Substitutions in a minibinder against ribosomal protein bL21

The target is the bacterial large ribosomal subunit protein bL21: MFAIVEIAGLQYKVEQDQKLFVNRLSGEAGDKISFDKVLLTVNGTTTVGAPAVSGVSVQAEILDHLKADKVIVFKKKRRKGYKVKNGHRQSLTQIKITGFSGL

Our starting design is a 78-residue minibinder: QSPLRRIMKRITNIIIQILYKITRINIKILYILKQMNKKETSKKRKKARKRLMKKLQKIIEIQLQTRKGLMNILAALQ

A model of the two together, with the target as the first chain:
């Protein structure tokens, strides 16, 4: 069983317990989120949305955010809590698919 | 190193965007085929269209699997 879901403007094939990288999402690691733009589901039979399959959502958990550039600041001696935010255009989020609602 | 990494990231993003545009079109075609089958009265045409829909769904799945691999590569280039 899998679904095709639109996340942050792009389509993804998702399955239970799958980890995947998507375009940056709001939130922090550990946050529970859901996606309701489900375009297609395959659960024994294929259901194609018009344009979205109604009553179906995909549950996920944010695992981590990847920044487009180095987020670790290098020091000559040792690392400090020095933070620099760069490279806004290539940010990714790793999520884990935790379930499906609405079958 | 940095210029090469940036070029590889840009190329990977271009390929990802091309695949997503093609996949979006294929999903729209799949929806159109479904709507045509709802109105179809001929059992022969309905069955033939269902076979076409299954082939198109397999193509969409391959495109999304390829794009998943490209997203993993993009994450590694970060």
């Amino acid at each position: 069983m899998f679904a095709i879901v639109e996340i942050a403007g792009l389509q993804y094939k998702v399955e239970q317990d799958q980890k995947l990288f998507v375009n940056r999402l709001s939130g922090e690691a550990g946050d529970k989120i859901s996606f309701d733009k489900v375009l297609l589901t395959v659960n024994g039979t294929t259901t194609v949305g018009a344009p979205a399959v109604s009553g179906v959502s995909v549950q996920a958990e944010i695992l981590d955010h990847l920044k487009a550039d180095k987020v670790i600041v290098f020091k000559k001696k040792r690392r400090k809590g020095y933070k620099v935010k760069n490279g806004h255009r290539q940010s990714l989020t790793q999520i884990k698919i935790t379930g499906f609602s609405g079958l | 190193q940095s210029p090469l990494r940036r070029i590889m990231k840009r190329i990977t993003n271009i390929i990802i965007q091309i695949l997503y545009k093609i996949t979006r079109i294929n999903i729209k075609i799949l929806y159109i085929l479904k709507q045509m089958n709802k109105k179809e009265t001929s059992k022969k045409r309905k069955k033939a269209r269902k076979r076409l829909m299954k082939k198109l769904q397999k193509i969409i799945e391959i495109q999304l699997q390829t794009r998943k691999g490209l997203m993993n590569i993009l994450a590694a280039l970060q």

The site is mostly β-strand, and two binder helices lie across it. Helix 1 meets the target's Leu10, Gln11 and the region around Val48. Helix 2 runs from the target's Thr46 and Phe2, over Ile4, Gln11, Tyr12 and Lys13, to Phe21 and Leu92. All structures and binding outcomes here are computed predictions, not measurements.

1. We begin with E61L and L64I in helix 2, a pair predicted to be strongly deleterious. In the starting design, Glu61 contacts target Phe2 and forms a salt bridge with target Lys13, while Leu64 nestles among the target's Ile4, Gln11, Tyr12 and Lys13. The mutant cannot be placed reliably, so the lost charge and isoleucine's β-branch are only candidate causes. The start remains our working design.

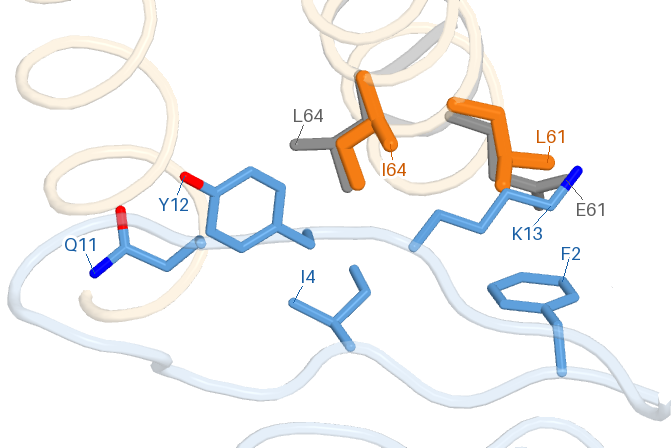
E61L and L64I beside target Phe2, Ile4, Tyr12 and Lys13, with old side chains gray, new ones orange and target residues blue. Here and below, any dashes link polar atoms that lie close in one sampled model; only those that persist from model to model count as bonds in the text.

2. With I60Y and K68S, predicted binding is unchanged. Tyrosine rests against target Ile4, which isoleucine only grazed, while position 68 stays at the fringe of the interface. Elsewhere, contacts gained around target Gln11 may offset those lost around target Val48. We keep neither substitution.

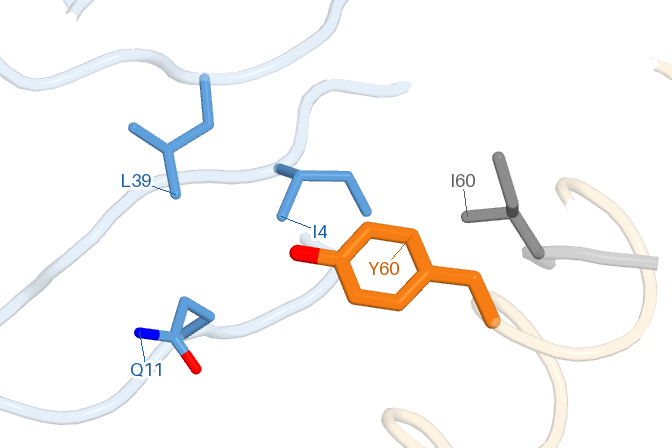
I60Y with target Ile4, Gln11 and Leu39.

3. K34T, in helix 1, is predicted to be beneficial. Lysine lay against target Val48, which the shorter threonine only brushes, and on the other helix binder Arg67 picks up target Leu10. These contacts do not readily explain the gain. Thr34 enters the working design.

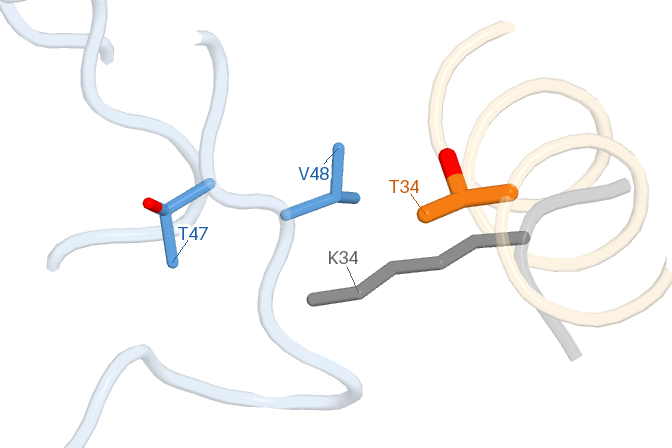
K34T beside target Thr47 and Val48.

4. Together, Q65D and K68Q in helix 2 are predicted to stabilize the complex. Neither original residue did much at the interface. Now Asp65 takes over from binder Glu61 as the salt-bridge partner of target Lys13, while Gln68 touches target Leu20 and hydrogen-bonds to the backbone of target Phe21. A carboxylate suits lysine, and an amide suits exposed backbone, so either could be responsible. Both go forward.

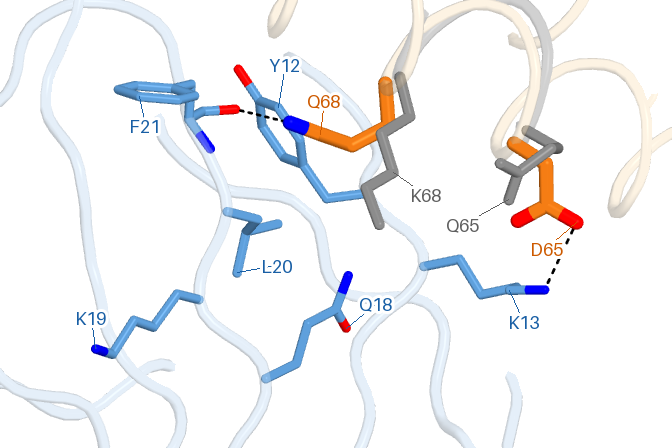
Q65D and K68Q with target Lys13, Leu20 and Phe21.

5. The next mutant combines R10L and A75F, and predicted binding is greatly reduced. Binder position 10 makes no lasting contact either way. Ala75 sat against target Phe21; phenylalanine also reaches target Leu66, but the neighboring binder Leu74 loses target Leu92. The ring may crowd this end of helix 2, though R10L could contribute. We drop the pair.

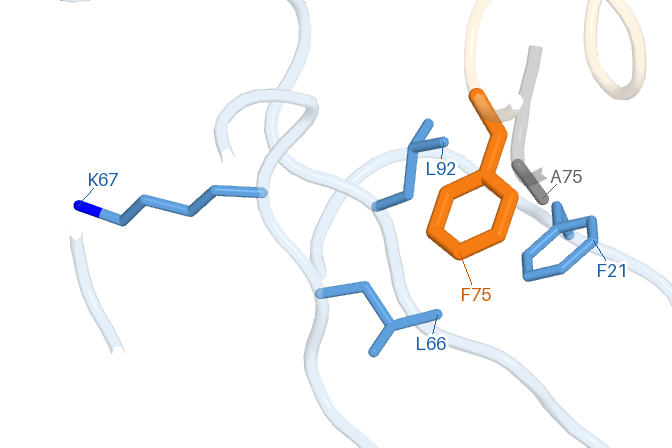
A75F among target Phe21, Leu66 and Leu92.

6. L64A alone is predicted to destabilize the complex severely. Leucine spanned the target's Ile4, Gln11, Tyr12 and Lys13, whereas alanine reaches only Lys13. Binder Tyr20 and Gln68 also lose their hydrogen bonds to the target backbone. A methyl group probably leaves this central patch underfilled, and we retain Leu64.

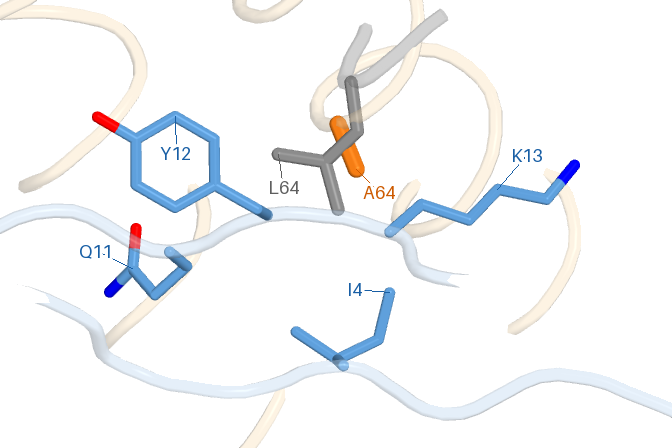
L64A against target Ile4, Gln11, Tyr12 and Lys13.

7. Pairing R24T with M71I is predicted to be neutral. In helix 1, Thr24 hydrogen-bonds to target Gln11, which arginine scarcely met. In helix 2, Ile71 keeps methionine's contacts with target Phe21 and Leu92 but loses Val22. The new bond may balance the thinner packing, and the working design stays as it is.

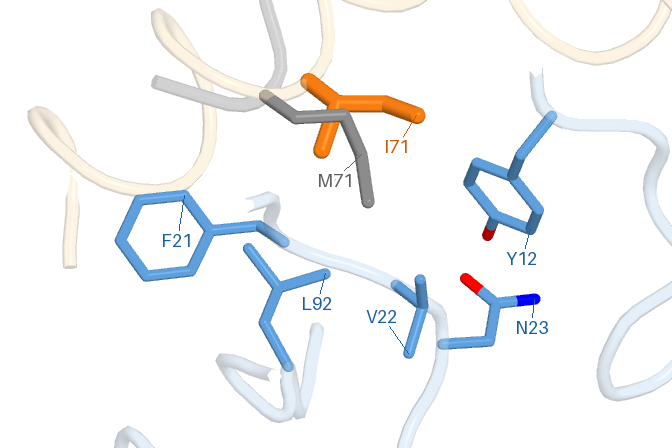
M71I with target Phe21, Val22 and Leu92.

8. Y20H, in helix 1, leaves predicted binding unchanged. Like tyrosine, histidine lies against target Leu10 and hydrogen-bonds to the backbone of target Gly9, and it adds a bond to target Gln11. One polar ring seems able to stand in for another. We do not adopt it.

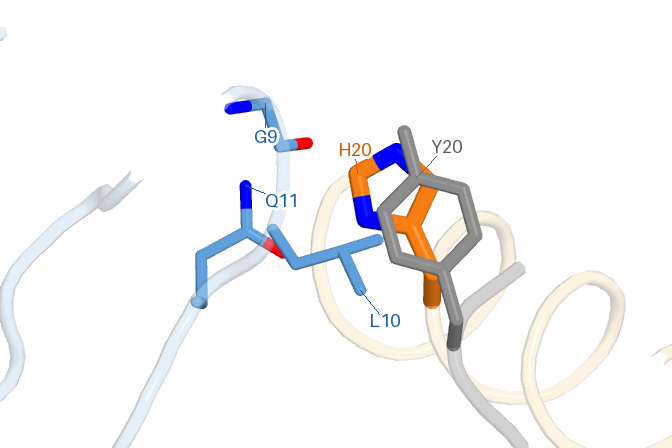
Y20H beside target Gly9, Leu10 and Gln11.

9. For E61Y, the predicted effect is neutral. Glutamate touched target Phe2, and the aromatic ring extends to the target's Ile4, Lys13 and Leu40 as well. However, binder Tyr20 and Gln57 lose hydrogen bonds, which may cancel the benefit of broader packing. Glu61 stays.

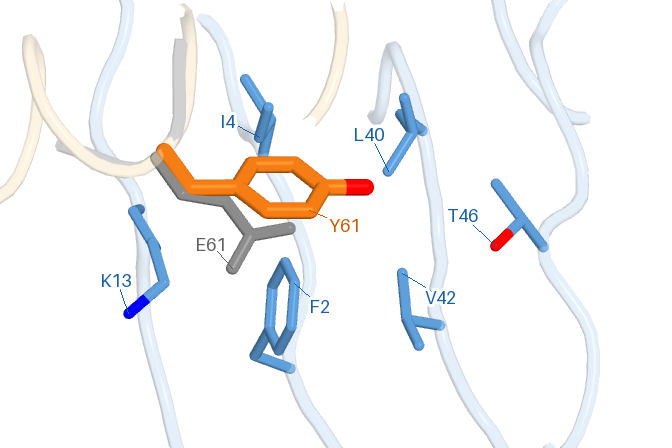
E61Y among target Phe2, Ile4, Lys13 and Leu40.

10. E61M with R67Y is predicted to be highly deleterious. Met61 keeps target Phe2 and adds Ile4, while Tyr67 trades arginine's hydrogen bond to the backbone of target Gln11 for contact with target Tyr12. Binder Leu64, Gln68 and Met71 all lose interactions, suggesting that helix 2 sits less well. We cannot apportion the cost, and keep neither substitution.

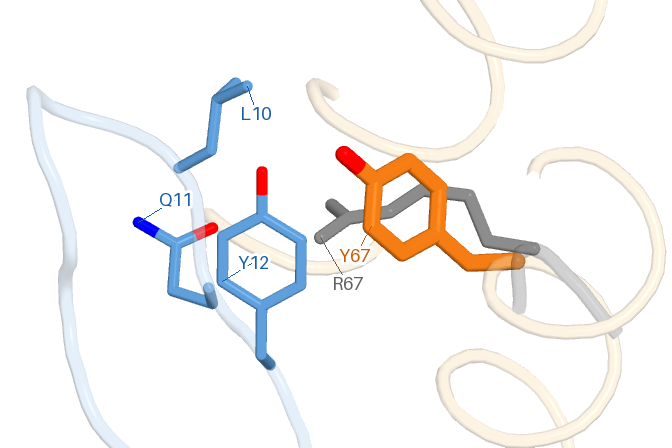
R67Y with target Leu10, Gln11 and Tyr12.

11. With Y20S, predicted binding is improved. Serine gives up tyrosine's hydrogen bond to target Gly9 and only skims target Leu10 and Gln11. Meanwhile binder Glu61, Arg67 and Met71 gain contacts with target Lys13, Leu10 and Tyr12, respectively. Perhaps removing the ring lets helix 2 settle closer, which would fit the neutral result for histidine, itself a ring. Ser20 joins the working design.

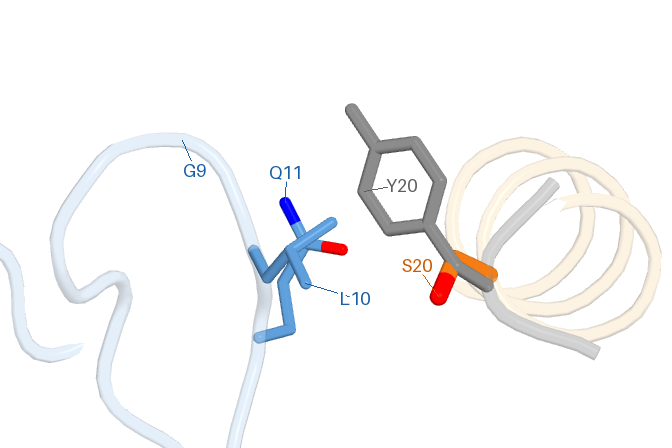
Y20S beside target Gly9, Leu10 and Gln11.

12. R67L is predicted to neither stabilize nor destabilize the complex. Arginine touched target Leu10 and bonded to the backbone of target Gln11; leucine leans on target Tyr12 instead. Binder Ile16 and Ser20 pick up the residues arginine leaves, possibly compensating. That backbone bond therefore looks dispensable here, so its loss alone may not explain mutant 10. We keep Arg67.

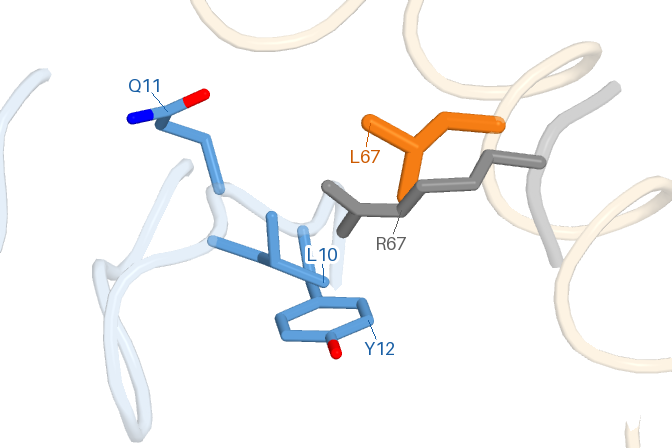
R67L with target Leu10, Gln11 and Tyr12.

13. L64W sharply reduces predicted binding. Leucine fitted between target Ile4 and the stretch from Gln11 to Lys13, but with tryptophan no dependable bound arrangement emerges. The indole is plausibly too large for a space that alanine underfills. Leu64 remains.

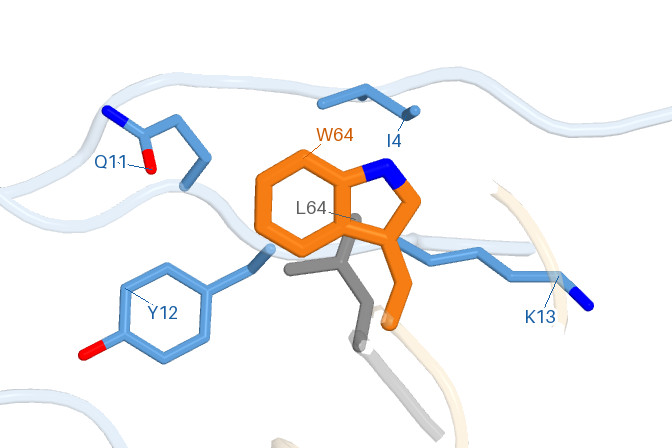
L64W with target Ile4, Gln11, Tyr12 and Lys13.

14. Combining R24K with L64A is predicted to destabilize the complex greatly. Arg24 only grazed the target from Gly9 to Gln11, and the mutant's placement is too uncertain to read new contacts. Since L64A alone was so costly, losing leucine's packing is the likelier cause. Neither substitution is retained.

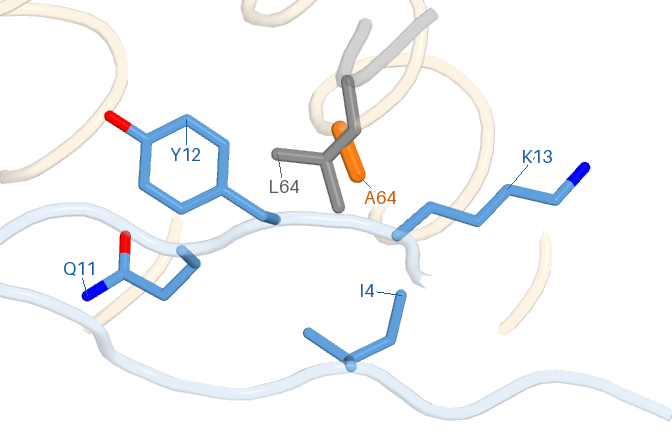
L64A with target Ile4, Gln11, Tyr12 and Lys13.

15. Near the end of helix 2, L74T is predicted to be neutral. Threonine preserves leucine's contact with target Leu92 and also meets target Gln90. This partly polar edge appears to accept either side chain, and we leave Leu74 in place.

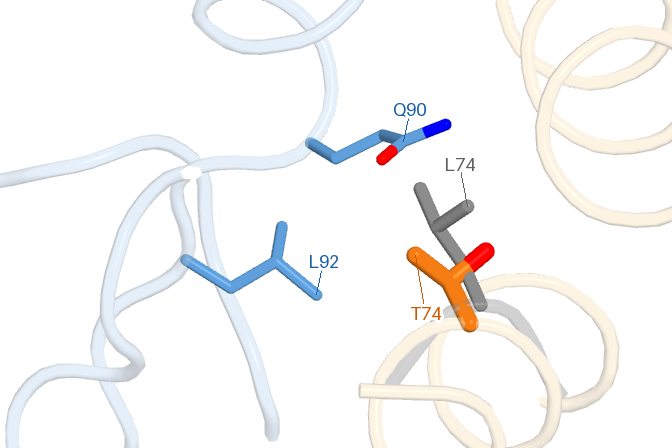
L74T beside target Gln90 and Leu92.

16. A75E is predicted to be deleterious. Glutamate keeps alanine's contact with target Phe21 and extends to target Leu66, while binder Asn13 loses its packing against target Gln90. A charge may sit poorly among these hydrophobic residues, and added bulk would fit both this mutant and the one containing A75F. Ala75 stays.

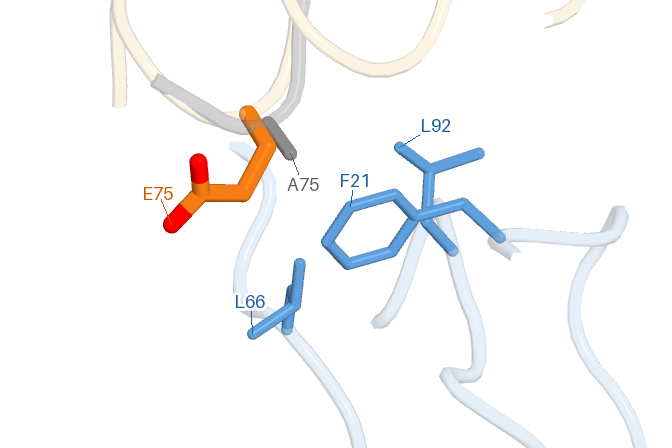
A75E among target Phe21, Leu66 and Leu92.

The best design of the series carries Y20S, K34T, Q65D and K68Q. Its predicted binding is greatly improved over the start, and its interface is modelled with confidence.

Here is its sequence: QSPLRRIMKRITNIIIQILSKITRINIKILYILTQMNKKETSKKRKKARKRLMKKLQKIIEIQLDTRQGLMNILAALQ

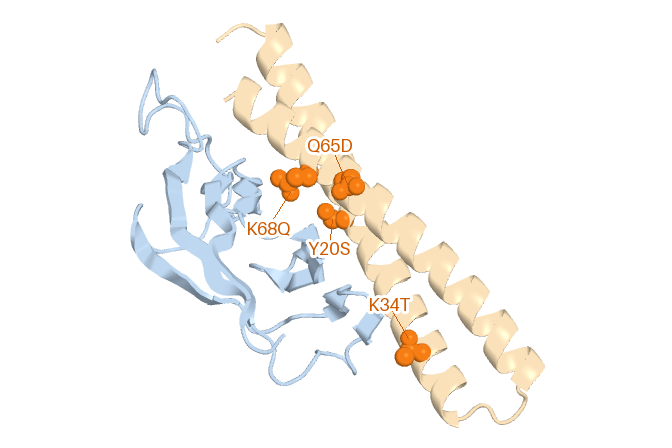
The whole final complex, with the target pale blue, the binder pale orange and the side chains from Y20S, K34T, Q65D and K68Q as orange spheres.

So what does this target want? The predictions favor an interface carried mainly by helix 2, with leucine at binder position 64 fitted against the target's Ile4, Gln11, Tyr12 and Lys13. Beside it, they favor Asp65 and Gln68 as a pair, offering an acid to target Lys13 and an amide to the backbone of target Phe21. Further along, binder Met71 and a small Ala75 supply nonpolar contact with that same phenylalanine. On helix 1, the small polar Ser20 and Thr34 are preferred to the larger originals.

Binder positions 61, 67 and 74 each tolerate a quite different side chain, so there is some freedom there. The predictions argue against shrinking or enlarging Leu64 and against charge, and probably bulk, at position 75, as well as the pairs E61L with L64I and E61M with R67Y. A side chain that touches more of this target does not necessarily improve predicted binding, so judge each substitution by how the whole interface responds.